User: The target is the bacterial UPF0235 protein A2341_25755, or possibly one domain of it, and the binder is a nanobody.

Target sequence: MPAWLHPQGDVLLADVLVSTRASRTRIMGVHDGRLKVQVAAPPVDGQANKALIRFLAETLDVPRAQLEIVGGHANRRKTVRLISVTIQKVLLRLSPHRP

Starting nanobody: QVQLVESGGGLVQAGGSLRLSCAASGNIFDIHIVGWYRQTPGSQRELVATILLMRSSSAGNTNYVDSVKGRFTISGDNAKNTVYLQMSSLKPEDTAVYYCNLFDFDLEMLGRYSYWGQGTQVTVSS

A model of the two together, with the target as the first chain:
């Protein structure tokens, strides 16, 4: 199991580290056991949170309603709940293909 | 580097059974996904079944396309680094070259690697 991904009952919890003021939104890798995501959003937590959820939903190819920040709303260290998303889909969609 | 070798294909009459094997060699991380795909001439490879494997536990989640549900079973044997596709109630439309694919996940560097076998022919006669 990835250090940043935790099954909890019928859902998955993803531990994320967010950085703001980026030129584009993308996954940067794993840092201190968290999935590091830079977001193209100002350091206003509401906007960064929306950018993070939009990006994760698009990358996972799921509706935004299946994703919810459940911890760290005002903190760069966030926890995102993934509803009806399999571990297989998370691994395939969030792990960049290496040649 | 990971190498995959499929085996177990052949000619079988409709209603019969075959077991395909996909043996992996080389260095594999803890978490990987093995899939069976099949291809007929002039078409793209289509997914048949997948299994999520973790070296520290028993075989994980499986997934099947609708056309094989109830007839095919994917399973893994971590001790042998081998994944099986048990095919039963075979139909002529199951005729194809069957390929195994392995996605290996580097969880520290956040990357996935993809490996393919050479394929094994399955022919189902009516």
């Amino acid at each position: 199991m990835p250090a940043w991904l935790h099954p909890q009952g019928d859902v998955l919890l993803a531990d994320v580290l967010v950085s703001t003021r980026a030129s584009r939104t993308r996954i940067m890798g794993v840092h201190d056991g968290r999935l590091k995501v830079q977001v193209a959003a100002p350091p206003v937590d509401g906007q960064a949170n929306k950018a993070l959820i939009r990006f994760l939903a698009e990358t996972l190819d799921v509706p935004r309603a299946q994703l919810e920040i459940v911890g760290g709303h005002a903190n760069r260290r966030k926890t995102v709940r993934l509803i009806s998303v399999t571990i297989q889909k998370v691994l395939l969609r969030l792990s960049p293909h290496r040649p | 580097q990971v190498q995959l070798v499929e085996s177990g294909g052949g000619l079988v009459q409709a209603g019969g059974s075959l077991r395909l094997s996909c043996a992996a060699s080389g260095n594999i991380f803890d978490i990987h996904i093995v899939g069976w795909y099949r291809q007929t001439p002039g078409s793209q490879r289509e997914l048949v079944a997948t299994i999520l494997l973790m070296r520290s536990s028993s075989a994980g989640n499986t997934n099947y396309v609708d056309s094989v549900k109830g007839r095919f079973t994917i399973s893994g044997d971590n001790a042998k680094n081998t994944v099986y596709l048990q095919m039963s109630s075979l139909k002529p439309e199951d005729t194809a070259v069957y390929y195994c694919n392995l996605f290996d996940f580097d969880l520290e560097m956040l990357g996935r690697y993809s490996y393919w076998g050479q394929g094994t022919q399955v022919t189902v006669s009516s």

Where is the site?

Reply: It spans the target's helix around I87 to L94, the tail from S95 to P99, the N-terminus, and strand residues including G29 and V30. Numbering is sequential along each chain, with no antibody scheme. All structures here are computed models, and the outcomes drawn from them are predictions rather than measurements. Each step is compared with the baseline, the best design so far.

User: What does M to I at binder position 109 do?

Reply: It is expected to help, and I109 joins the baseline. This CDR3 residue hydrogen-bonds to target R98 through its backbone both before and after, while binder L110 loses contact with target L35. The contacts don't explain the gain.

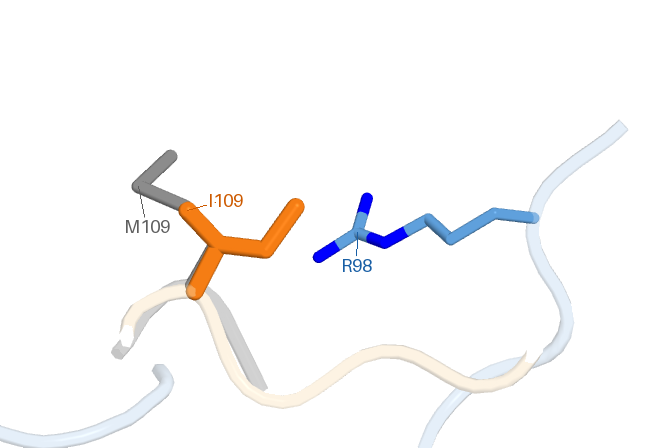
M to I at position 109 near target R98, with the old side chain gray, the new one orange and target residues blue. These views use one predicted model apiece and draw its polar contacts as dashes; the description keeps to bonds found in a majority of the models.

User: And H to F at position 32, with R to M at 112?

Reply: Predicted affinity rises, and both substitutions are kept. Position 32, in CDR1, has no lasting target contact either way. In CDR3, M112 gives up arginine's hydrogen bond to the target's L92 backbone and its contact with S95, but rests against L92 and H97 and retains the main-chain bonds to P96 and R98. An uncharged, flexible chain may suit that leucine, though either substitution could be responsible.

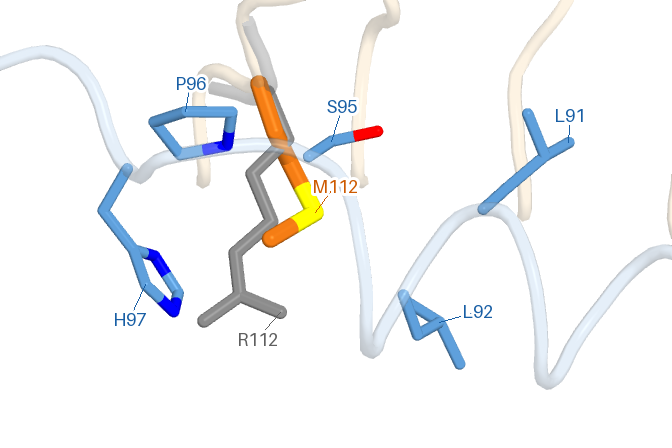
R to M at position 112, beside target L92, S95, P96 and H97.

User: What about L to S at position 110?

Reply: That ranks far worse. Binder L110 nestles among target W4, G29, V30, S95 and P96, and with serine the model finds no reliable placement for the nanobody. A small polar group probably cannot fill this largely nonpolar hollow.

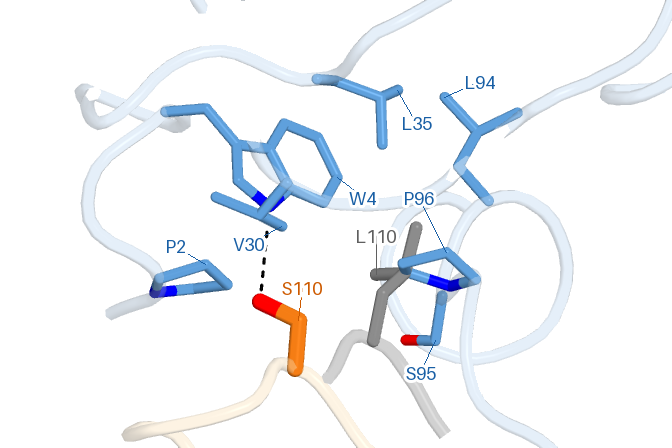
L to S at position 110, among target W4, V30, S95 and P96.

User: How do L to S at position 53 and M to D at 54 fare?

Reply: Together they are predicted to impair binding. In CDR2, position 53 makes no persistent contact with either side chain, and position 54 only grazes target M1 before and after. These contacts leave the loss unexplained.

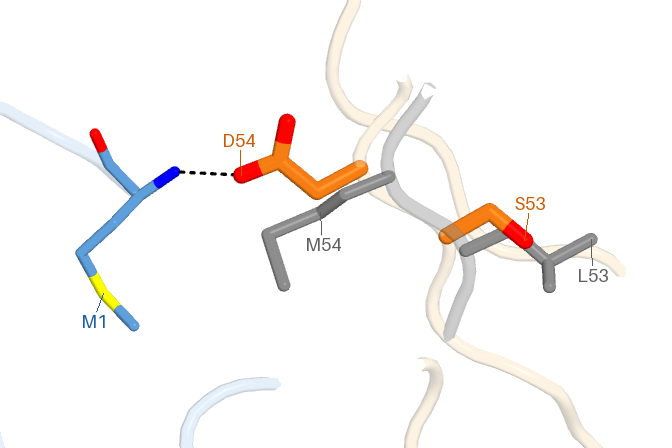
L to S at position 53 and M to D at 54, with target M1.

User: Suppose I to V at position 31 accompanies M to D at 54.

Reply: Predicted affinity falls sharply. In the baseline, CDR1's I31 lies against target L91 and M54 brushes target M1, whereas the variant has no dependable modelled arrangement. Valine may be too short to reach L91, but the aspartate could also contribute.

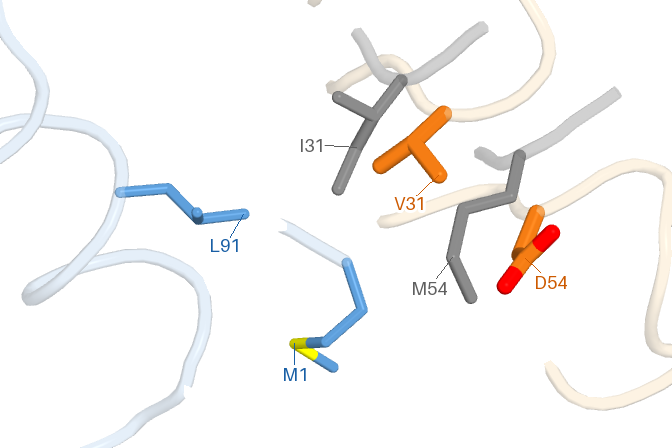
I to V at position 31 and M to D at 54, with target M1 and L91.

User: What happens with F to V at position 105 and E to Y at 108?

Reply: The pair is expected to hurt badly. In CDR3, F105 covers target L91, L92 and S95, while E108 only skims V30. The variant cannot be positioned with confidence. Losing the broad ring is a plausible cause, though the tyrosine's part is unknown.

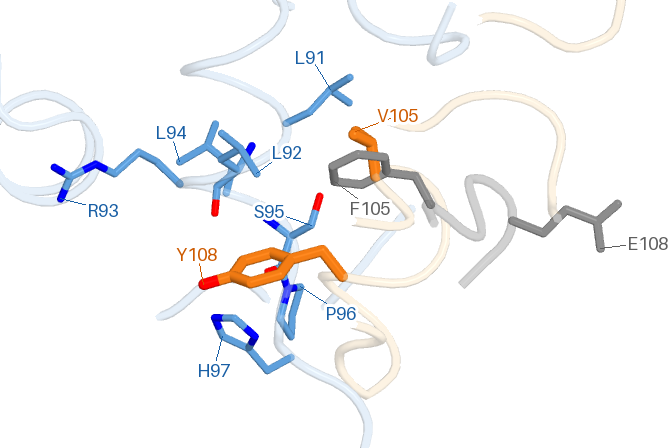
F to V at position 105 and E to Y at 108, overlaid on the baseline pose near target L91, L92 and S95.

User: And I to M at position 31, with L to M at 107?

Reply: This ranks much worse. Binder residue 31 trades target L91 for M1, while CDR3 residue 107 keeps target P2 and adds L91. The flexible methionines may fit less snugly than the branched originals, but their effects can't be separated.

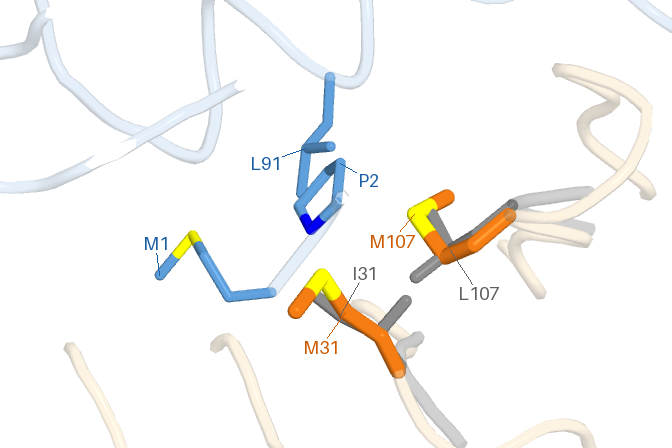
I to M at position 31 and L to M at 107, near target M1, P2 and L91.

User: What follows from F to P at position 103 and L to P at 110?

Reply: They are predicted to impair binding severely, and no convincing complex emerges. The substitutions remove F103's ring from target L92 and the leucine from the hollow by V30. Proline also restricts the backbone, so it may distort CDR3.

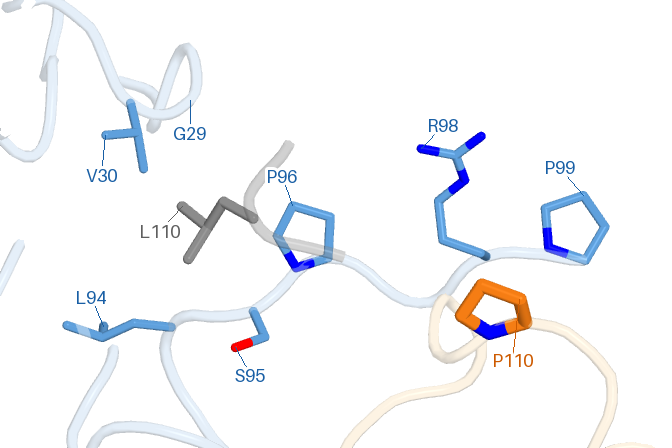
L to P at position 110, superimposed on the baseline pose near target G29, V30, S95 and P96.

User: How about F to I at position 105 alone?

Reply: Predicted affinity falls steeply. Where phenylalanine spans target L91, L92 and S95, isoleucine leaves the nanobody's placement uncertain. Hydrophobicity alone seems insufficient, and the ring's size or flatness probably matters.

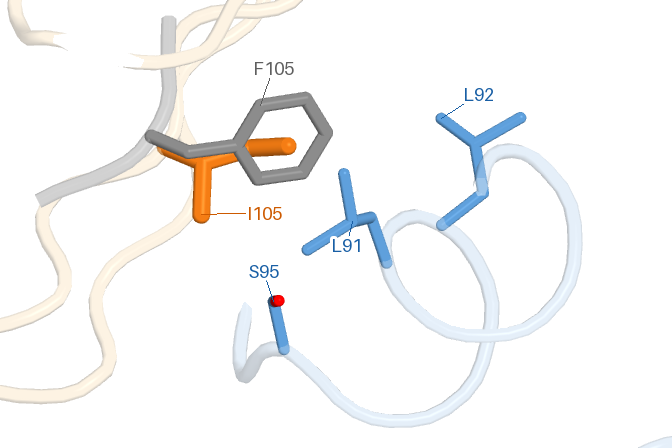
F to I at position 105, laid over the baseline pose beside target L91, L92 and S95.

User: What does I to Q at position 51 bring?

Reply: It is expected to hurt. This CDR2 isoleucine has only a glancing contact with target Q88, and glutamine has no stable one. The cause may be internal, since this residue usually helps support a nanobody's fold.

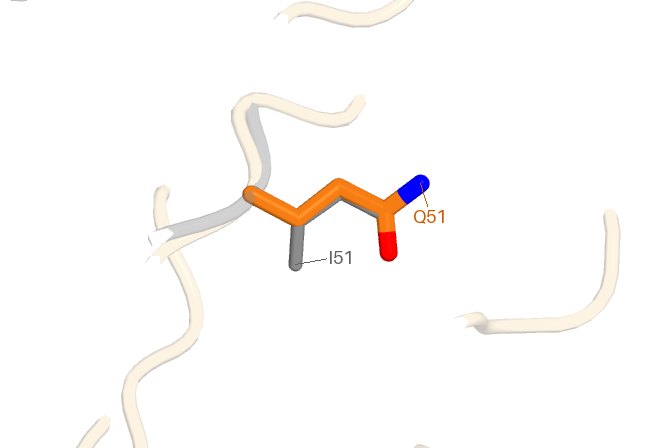
I to Q at position 51, with no target residue close enough to draw.

User: And F to I at position 105, combined with L to G at 107?

Reply: The combination ranks far worse, with no trustworthy pose. Glycine removes the side chain that meets target P2, but the substitution at 105 already causes a large predicted loss alone, so this says little about position 107.

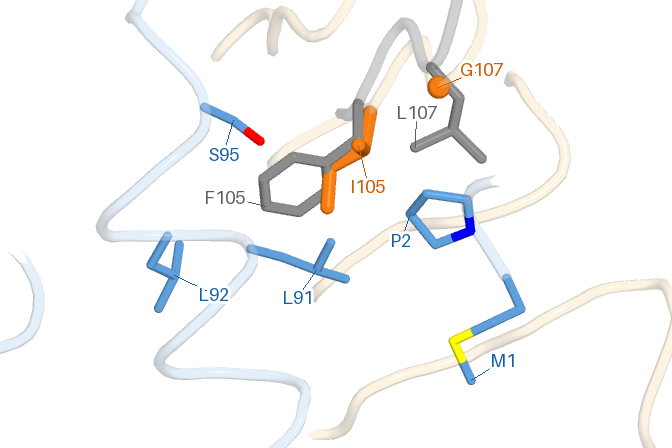
F to I at position 105 and L to G at 107, near target P2, L91, L92 and S95.

User: What about L to F at position 107 and M to F at 112?

Reply: Predicted affinity falls. F107 keeps target P2 and adds L91. F112 stays on L92, but its side chain moves from H97 to R98, and a main-chain bond to H97 replaces those to P96 and R98. Elsewhere, binder N61 gains a hydrogen bond to target Q88, I109 meets P99, and L110 meets L35. The altered pairing with the target's tail may outweigh these additions.

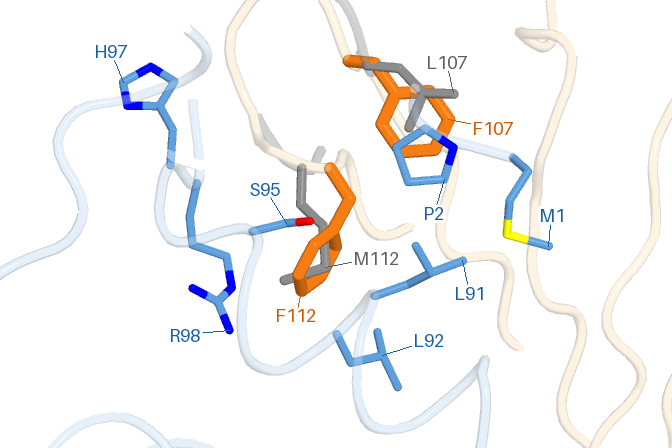
L to F at position 107 and M to F at 112, with target P2, L91, L92, H97 and R98.

User: How does M to D at position 54 fare with M to R at 112?

Reply: It is expected to hurt greatly. D54 now hydrogen-bonds to the target's M1 backbone. R112 recovers its bond to the L92 backbone and its S95 contact, but no longer packs against L92. Burying charged groups may cost more than these bonds return. Every variant with D54 ranks worse, though none tests it alone.

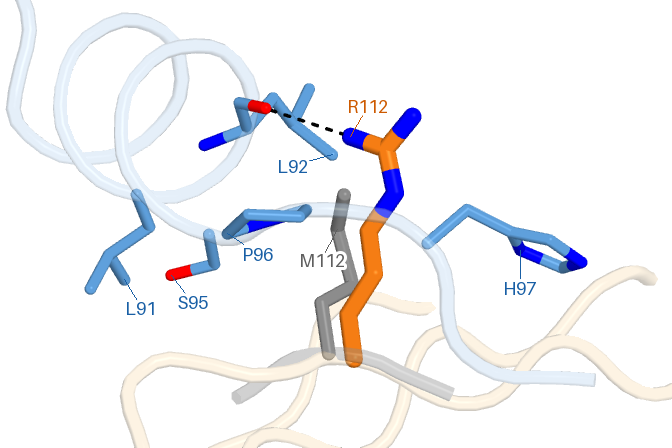
M to R at position 112, beside target L92, S95, P96 and H97.

User: And L to F at position 52, with E to D at 108?

Reply: These are predicted to impair binding. In CDR2, residue 52 shifts from target I87 and Q88 to Q88 and L91, while 108 still just brushes V30. Binder T50 loses its hydrogen bond to Q88, L110 loses V30, and M112 loses L92. The larger ring may nudge the whole interface out of place.

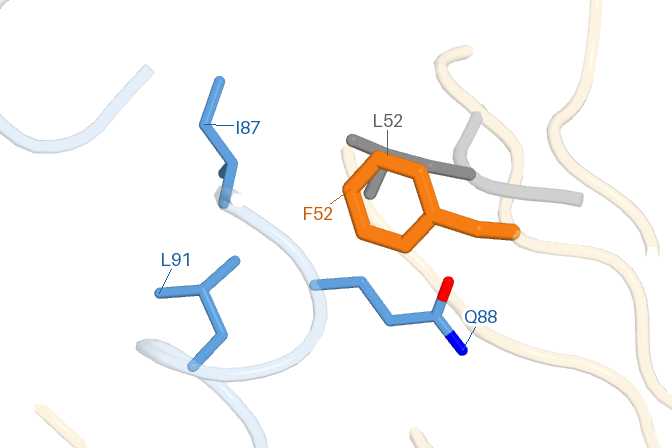
L to F at position 52, against target I87, Q88 and L91.

User: What comes of I to T at position 33 and F to H at 103?

Reply: Predicted affinity falls a long way. In CDR1, T33 keeps target Q88 but loses L92. H103 still touches L92, and binder L110 loses V30. Both replacements are more polar, which probably suits the exposed leucine poorly.

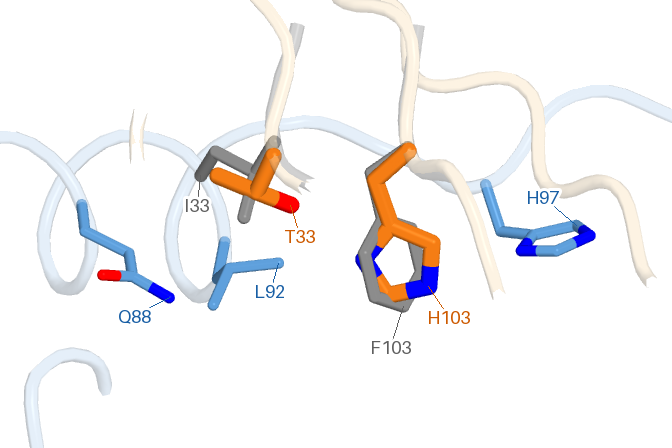
I to T at position 33 and F to H at 103, near target Q88 and L92.

User: And Y to F at position 113?

Reply: It ranks worse. Either CDR3 ring lies against target R98, so the contacts offer no explanation. The hydroxyl may favor the ring's interaction with arginine, or help shape the loop.

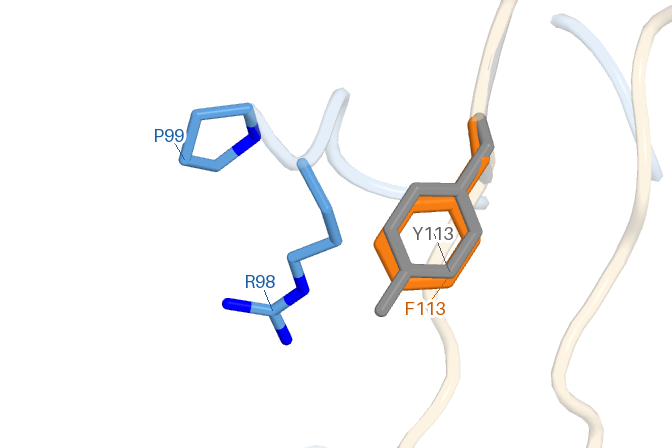
Y to F at position 113, beside target R98 and P99.

User: Which design comes out best?

Reply: The one carrying H to F at position 32, M to I at 109 and R to M at 112. It ranks far better than the start, and its predicted interface is moderately confident.

Final sequence: QVQLVESGGGLVQAGGSLRLSCAASGNIFDIFIVGWYRQTPGSQRELVATILLMRSSSAGNTNYVDSVKGRFTISGDNAKNTVYLQMSSLKPEDTAVYYCNLFDFDLEILGMYSYWGQGTQVTVSS

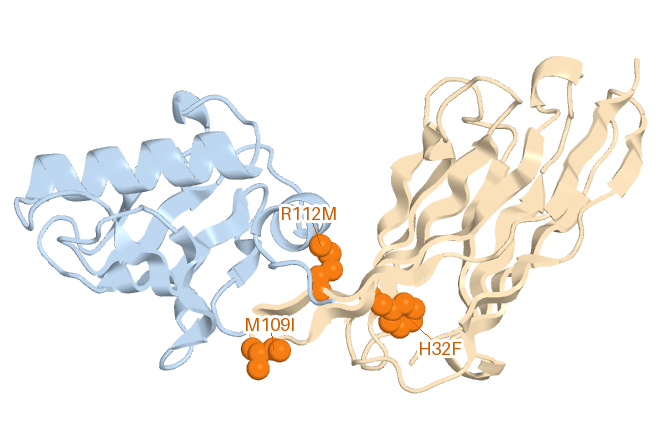
The final complex, with the target pale blue, the binder pale orange and the substituted side chains as orange spheres.

User: So what does this target want from a binder?

Reply: The predictions favor nonpolar cover for its helix. The clearest case is binder F105 over target L91 and L92. I31, I33, L52 and F103 also line that helix, though they are only varied in pairs of substitutions, and T50 and N61 hydrogen-bond to target Q88.

Beside the helix, they favor leucine at binder position 110 for the hollow by target W4 and V30, with L107 against P2. Along the tail, the best design uses I109, M112 with its backbone paired to target P96 and R98, and Y113 against R98.

The models argue against small or polar replacements at 110, branched aliphatic ones at 105, glutamine at 51 and phenylalanine at 113. Prolines in CDR3, aspartate at 54 and larger rings at 52, 107 or 112 are suspect on combined evidence only. Extra contacts alone do not ensure higher predicted affinity.